# Fitting a minibinder to a helical face of a DUF2017 protein

How do you cover a surface where oily side chains sit among charges of both signs? A helical face of the DUF2017 domain-containing protein from Micrococcales poses this problem: a binder must bury methionines and leucines while leaving the neighboring charges with partners or water.

The target sequence, possibly a single domain: MARPFRAGRRGITGHLEQPERELLIKLFGDVVTTLEPRQDPDQDPLAAMLGITEDAEAPEDPALARLLPQAAADEGEAAEFRRFTERGIREEKIGRLRMAAMDCEAPKLQLDDEHARAFAAALNDVRLVLAARLGIRDEQDAERVAGYTDWNQATDVESYMSLVYQFVSWLQDSLMEAMLQRL

The starting design, a helical 69-residue minibinder: MTLEELKKKYKKEMDKFLKMYRKLGGDIEEFADIMMNYGKKQAKKLKDPEDRKEFLKYVAEKLEEAKKQ

Predicted complex (target, then binder):
Amino acid sequence: MARPFRAGRRGITGHLEQPERELLIKLFGDVVTTLEPRQDPDQDPLAAMLGITEDAEAPEDPALARLLPQAAADEGEAAEFRRFTERGIREEKIGRLRMAAMDCEAPKLQLDDEHARAFAAALNDVRLVLAARLGIRDEQDAERVAGYTDWNQATDVESYMSLVYQFVSWLQDSLMEAMLQRL
Amino acid sequence: MTLEELKKKYKKEMDKFLKMYRKLGGDIEEFADIMMNYGKKQAKKLKDPEDRKEFLKYVAEKLEEAKKQ
């Protein structure tokens, strides 16, 4: 089982088991695919298995709406400026997601402050995508998802995604606590 | 920990994180979402459900104020 992130002298340390690292790397990659323009006919197999597929590219994709909330209604010059800003936000998110995936390549994560902030943001993006797929809109939905606690009973996609959502949320919280200790 | 202690702790932590987030040019909606999730976890330190409710109301108010700056 993963251990909480801990603040240290030179940054933040974390420990993830191999299955957890592989899961996070695939999740970060899936979010990158969601953010990129569609140019790859070979879609991420994990996204396909979890039901996160062609719908992620639709103009009304709930995951994209969560990731890019200000991409909605714009007019005139403000719209052009916001399209430029949106492209920058997409590129920044992709960069941080790829950096976080690279940080997961080793069993012990060593994150300086910049990598820690990027990792926290990457975890948040994954959490938002999972929330969209789980239909989490408010606190009642979040409480129902938090009720799934038994990995041994995770036999369908929704229960598995709920446990992954809780894991990612827990991991993000531990990272936030470690970061705040250093500030 | 009392409700007032947790509010003070959260506000201080939020201000530090906001300062760092702005320095890096980060998106304010992303900041608010991260801090709301953190706030929900912090609320569990309070045993009284009414204190948790008031704390989360405080969190929401402070994050909306930060978005309007």

All structures and binding outcomes here are computed, and none has been tested experimentally. Each variant makes mutations in the running best binder, initially the starting design.

## The basic patch and the target's C-terminal end

Binder Leu24 touches target Arg117, binder Glu30 forms salt bridges with target Lys93 and Arg96, and binder Tyr38 rests on target Leu180. Is L24V+E30Q+Y38F predicted to bind more strongly?

Result: No, it is predicted to bind much more weakly, with no reliable placement on the target. Neutral glutamine cannot keep the salt bridges, a plausible cause, though the other mutations may contribute.

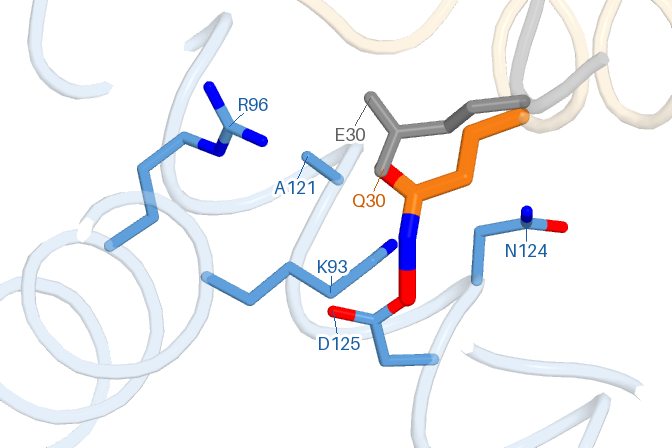
E30Q near target Lys93, Arg96 and Asp125, with the old side chain gray, the new one orange and target residues blue. Here and below, any dashes link polar atoms that lie close in one sampled model; the description keeps to bonds found in a majority of the models.

In the binder's first helix, Glu13 and Lys16 lie against target Leu180 and Leu183, respectively; in its second, Ile34 meets target Asn124 and Met176. How would you rate E13Y+K16I+I34Q?

Result: Very harmful, most likely, as modeling finds no convincing complex. Glutamine may be too polar to replace isoleucine against a methionine.

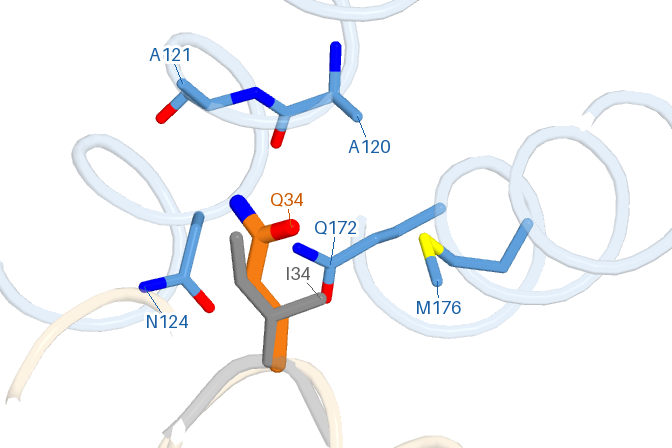
I34Q, overlaid on the earlier design's pose, near target Asn124 and Met176.

E13N+K16I+K40L changes the same two first-helix contacts, plus binder Lys40, which has no consistent partner. What is your call: keep, cut or indifferent?

Result: Cut; predicted binding worsens sharply, and the binder's position is uncertain. K16I appears in both this variant and the last, but so does the loss of Glu13, so neither can be singled out.

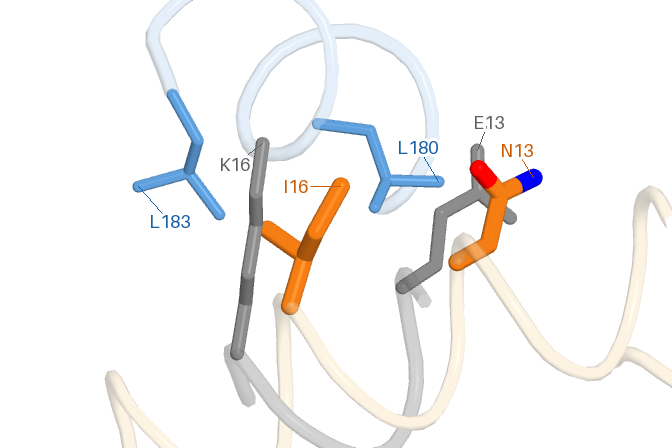
K16I+E13N beside target Leu180 and Leu183.

E30R+Y38L+K41Q replaces the binder's salt-bridging glutamate, its tyrosine on target Leu180 and its lysine on target Asp173. Does this compromise binding?

Result: Yes, predicted binding is severely compromised, with no trustworthy bound arrangement. Arginine would bring a positive charge to target Lys93 and Arg96, so repulsion is a reasonable suspect.

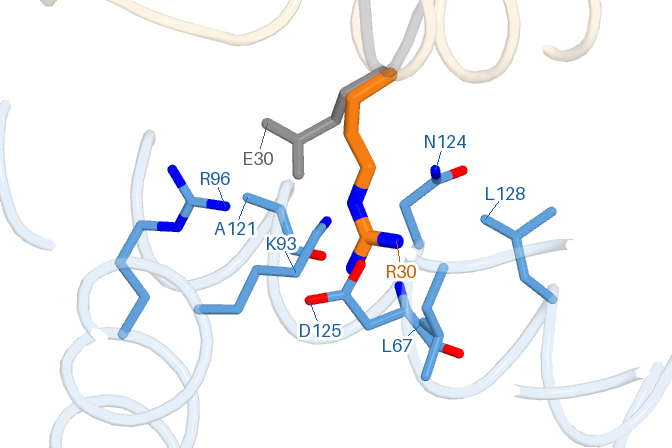
E30R, overlaid on the earlier design's pose, near target Lys93, Arg96 and Asp125.

## Along the binder's second helix

Besides its salt bridges, binder Glu30 touches target Ala121 and sits near the like-charged target Asp125. Binder Asp33 grazes target Asn124, Arg127 and Leu128, while binder Lys41 leans on target Asp173. Is binding enhanced by E30D+D33N+K41F?

Result: Yes, predicted binding is greatly enhanced, and this becomes the running best. Binder Asp30 keeps both salt bridges, still near target Asp125, and binder Asn33 remains peripheral. Binder Phe41 spreads across target Ser169, Trp170 and Asp173. Binder Ile34 also reaches target Gln172, and binder Asn37 gains a hydrogen bond to the backbone of target Ser169. The ring's broader packing plausibly explains the gain, although no mutation is tested alone.

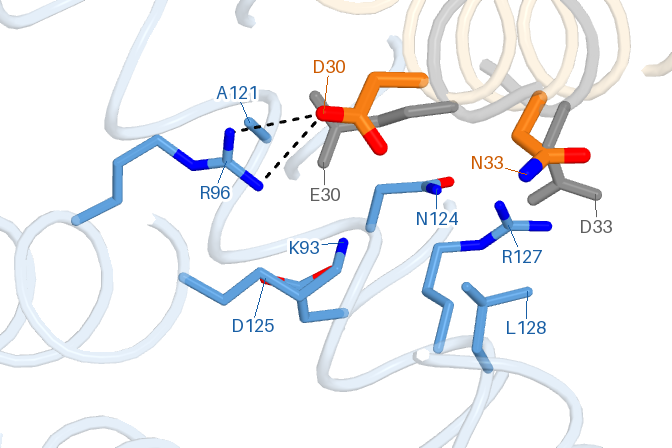
E30D+D33N with target Lys93, Arg96, Asn124, Asp125 and Arg127.

Binder Asn37 now hydrogen-bonds to target Arg127, Gln172 and the Ser169 backbone. L24D+N37Y+F41N replaces it, along with the new phenylalanine and the leucine on target Arg117. Is this variant predicted to bind more strongly?

Result: No, far weaker binding is predicted, without a clear docking position. Tyrosine may be too bulky for the hydrogen-bonded site, and F41N gives up the ring.

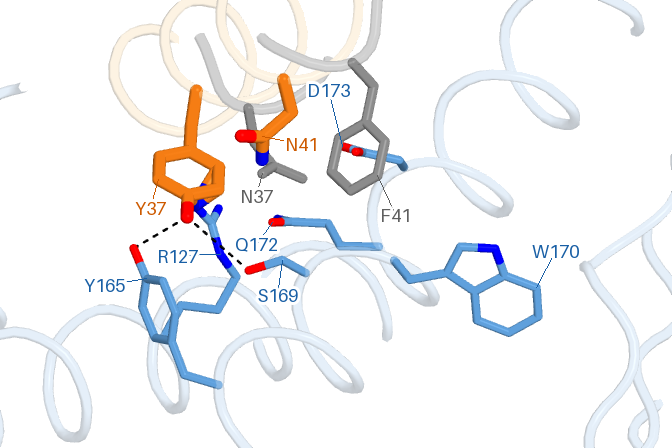
N37Y+F41N near target Arg127, Ser169, Trp170 and Gln172.

Binder Lys16 touches target Leu183; binder Ile34 fits against target Ala120, Asn124 and Gln172; binder Tyr38 covers target Met176, Glu177 and Leu180. How does K16M+I34V+Y38H rate?

Result: Most likely very harmful, with no dependable complex predicted. Valine and histidine are smaller than the residues they replace and may leave the central packing incomplete.

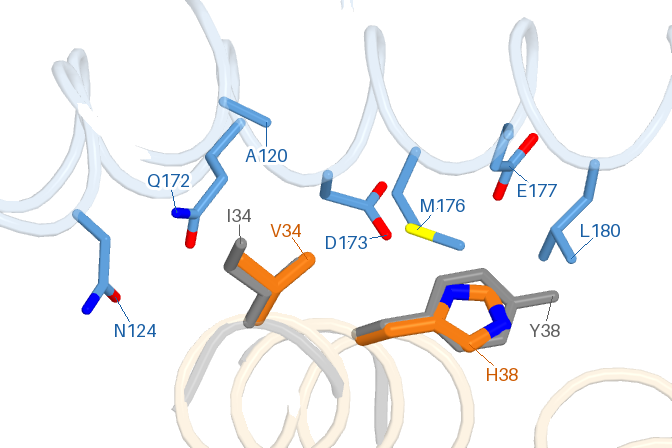
I34V+Y38H, overlaid on the earlier design's pose, near target Asn124, Met176 and Leu180.

Binder Gln42 hydrogen-bonds to target Glu177. K16N+Y38R+Q42R changes it together with the binder residues on target Leu183 and Leu180. Keep, cut or indifferent?

Result: Cut; computed binding falls steeply, and the placement is unresolved. Although arginine could pair with target Glu177, its charge probably suits the methionine and leucine under binder position 38 poorly.

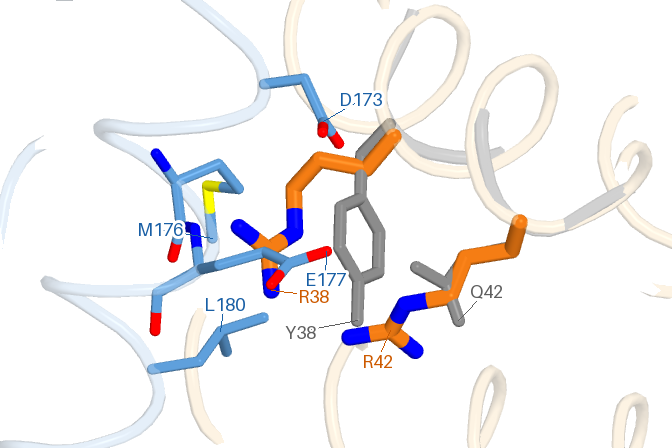
Y38R+Q42R, overlaid on the earlier design's pose, near target Met176, Glu177 and Leu180.

## The rim of the interface

Binder Lys40 only brushes target Ala142, while binder Gly39 and the third helix's Lys62 make no lasting contact. Does G39A+K40R+K62L compromise binding?

Result: It doesn't; it strengthens predicted binding, and these mutations join the running best. Binder Arg40 forms a salt bridge with target Glu139, despite nearby target Arg127, and binder Lys16 gains a hydrogen bond to the backbone of target Leu183. Arginine's reach may help, and alanine may steady the helix, but their effects are not separated from that of K62L.

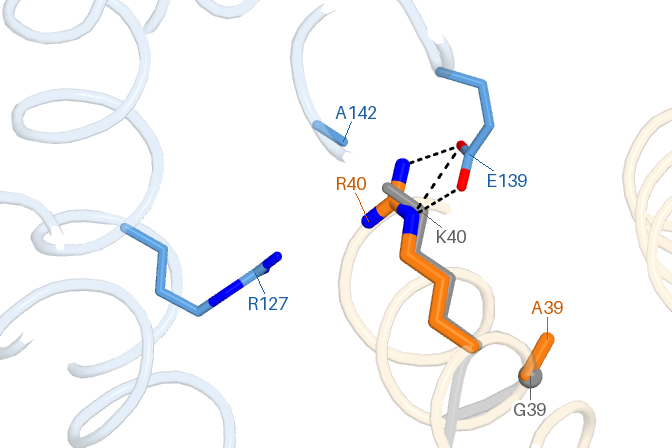
K40R+G39A with target Arg127, Glu139 and Ala142.

Binder Glu13 rests on target Leu180, binder Met35 skims target Met176, and binder Arg40 pairs with target Glu139. Is binding enhanced by E13V+M35Y+R40H?

Result: No, predicted binding is greatly diminished, and no clear fit emerges. Histidine, shorter and usually neutral, is unlikely to keep the salt bridge. Earlier designs dock without that bridge, however, so the other mutations probably matter too.

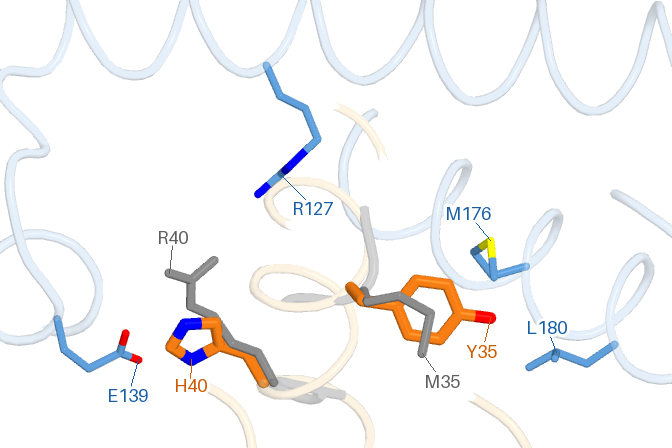
R40H+M35Y, overlaid on the earlier design's pose, near target Arg127, Glu139 and Met176.

## The central face and its flanks

Binder Phe17 nestles among target Met176, Met179 and Leu183. F17K+L24I+F41V replaces it, the leucine on target Arg117 and the ring on target Trp170. Is stronger binding predicted?

Result: No, much weaker binding is expected, with no credible bound model. Lysine would put a charge in an oily patch, and valine probably cannot span the surface that binder Phe41 covers.

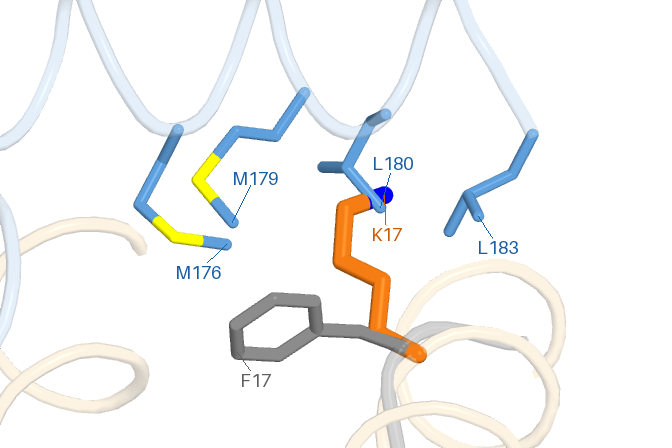
F17K, overlaid on the earlier design's pose, among target Met176, Met179 and Leu183.

F17L+Y21L+N37H alters the same binder Phe17, binder Tyr21 on target Arg117, and the hydrogen-bonding binder Asn37. What rating would you give it?

Result: Very harmful, according to the prediction, which cannot place the binder reliably. The leucines stay hydrophobic but fill less space, and histidine may not reproduce asparagine's hydrogen-bond geometry.

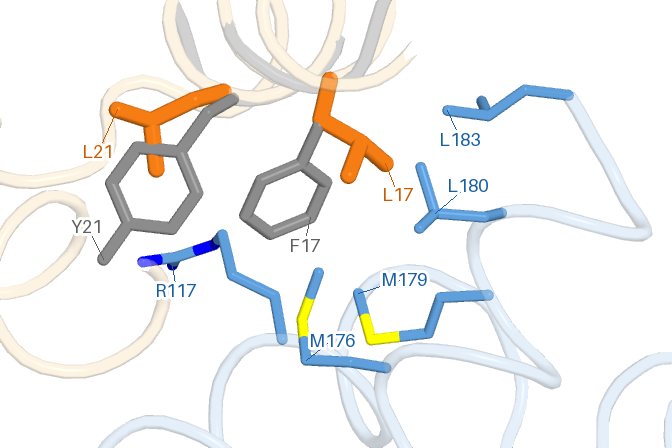
F17L+Y21L, overlaid on the earlier design's pose, near target Arg117, Met176 and Met179.

Binder Gly26, in a loop, lightly touches target Arg117. Binder Ile34 contacts target Ala120, Asn124, Gln172 and Met176, while binder Asn37 bonds to target Arg127, Ser169 and Gln172. Is G26E+I34N+N37K one to keep, cut or treat with indifference?

Result: Cut; modeled binding is far worse, with no settled orientation. I34N sacrifices nonpolar surface, and the new lysine may be repelled by target Arg127.

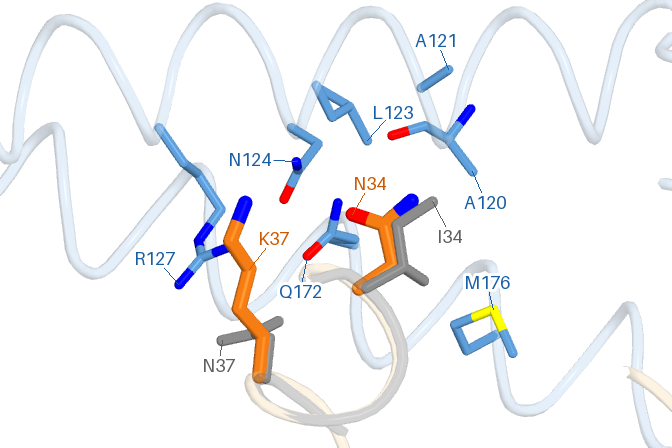
N37K+I34N, overlaid on the earlier design's pose, near target Asn124, Arg127 and Gln172.

Binder Tyr38 lies on target Met176 and Leu180, and binder Phe41 on target Ser169, Trp170 and Asp173. Binder Gln42 now scarcely reaches target Glu177. Does Y38L+F41L+Q42H compromise binding?

Result: Yes, predicted binding suffers heavily, and the complex is poorly defined. With both rings exchanged for leucine, this suggests that shape and size matter beyond hydrophobicity.

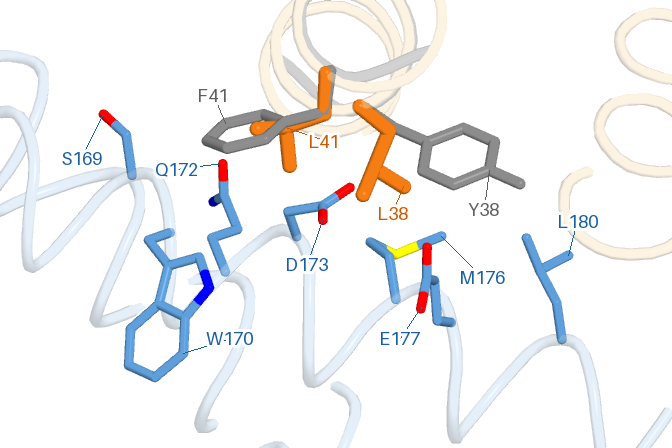
Y38L+F41L, overlaid on the earlier design's pose, near target Trp170, Met176 and Leu180.

Binder Lys16 touches target Leu183 and bonds to its backbone, binder Leu24 meets target Arg117, and binder Phe41 sits against target Trp170. Is binding enhanced by K16M+L24K+F41Y?

Result: No, predicted binding is essentially unaltered, so the running best stands. Binder Met16 keeps the packing but loses the hydrogen bond, while binder Tyr41 retains the ring's contacts and bonds to the backbone of target Trp170. Target Arg117 accepts binder Lys24 despite their like charges, and touches binder Met20 instead of Tyr21. Gains and losses may cancel. Tolerance of K16M here also points toward I34V or Y38H in the earlier K16M+I34V+Y38H loss.

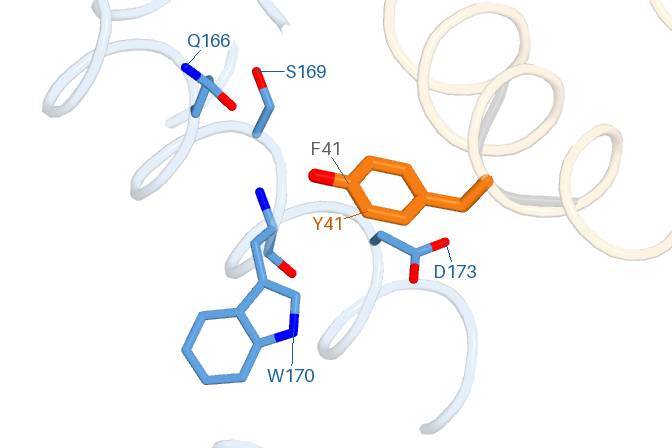
F41Y with target Gln166, Ser169, Trp170 and Asp173.

## The whole interface

The overall best design carries E30D+D33N+G39A+K40R+K41F+K62L and is predicted to bind far better than the start.

Its sequence: MTLEELKKKYKKEMDKFLKMYRKLGGDIEDFANIMMNYARFQAKKLKDPEDRKEFLKYVAELLEEAKKQ

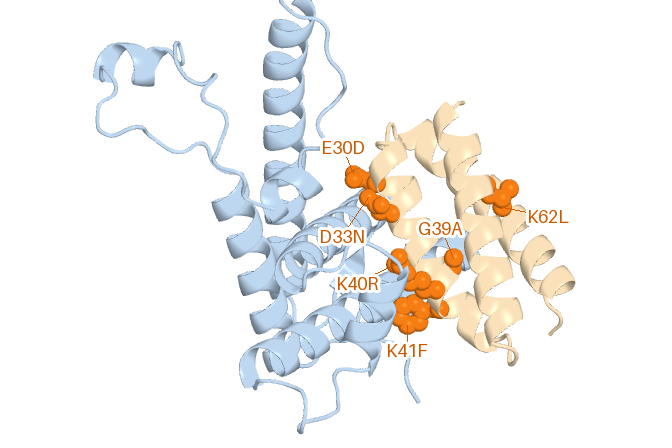
The final complex, with the target pale blue, the binder pale orange and side chains that differ from the start as orange spheres.

The predictions favor a well-filled hydrophobic center, with binder Phe17, Ile34 and Tyr38 around target Met176, and phenylalanine or tyrosine at binder position 41 against target Trp170. They also favor specific polar partners: an acid at binder position 30 for target Lys93 and Arg96, asparagine at 37 for target Arg127, Ser169 and Gln172, and arginine at 40 for target Glu139. Binder positions 16 and 24 allow some change, whereas every variant replacing binder Glu13 fares poorly, for reasons the contacts leave unclear.

Because the mutations come in groups, each preference is an inference. Together, the predictions argue against shrinking the central side chains, putting charges or amides on the oily patch, crowding binder position 37, and neutralizing or reversing the charge at binder position 30.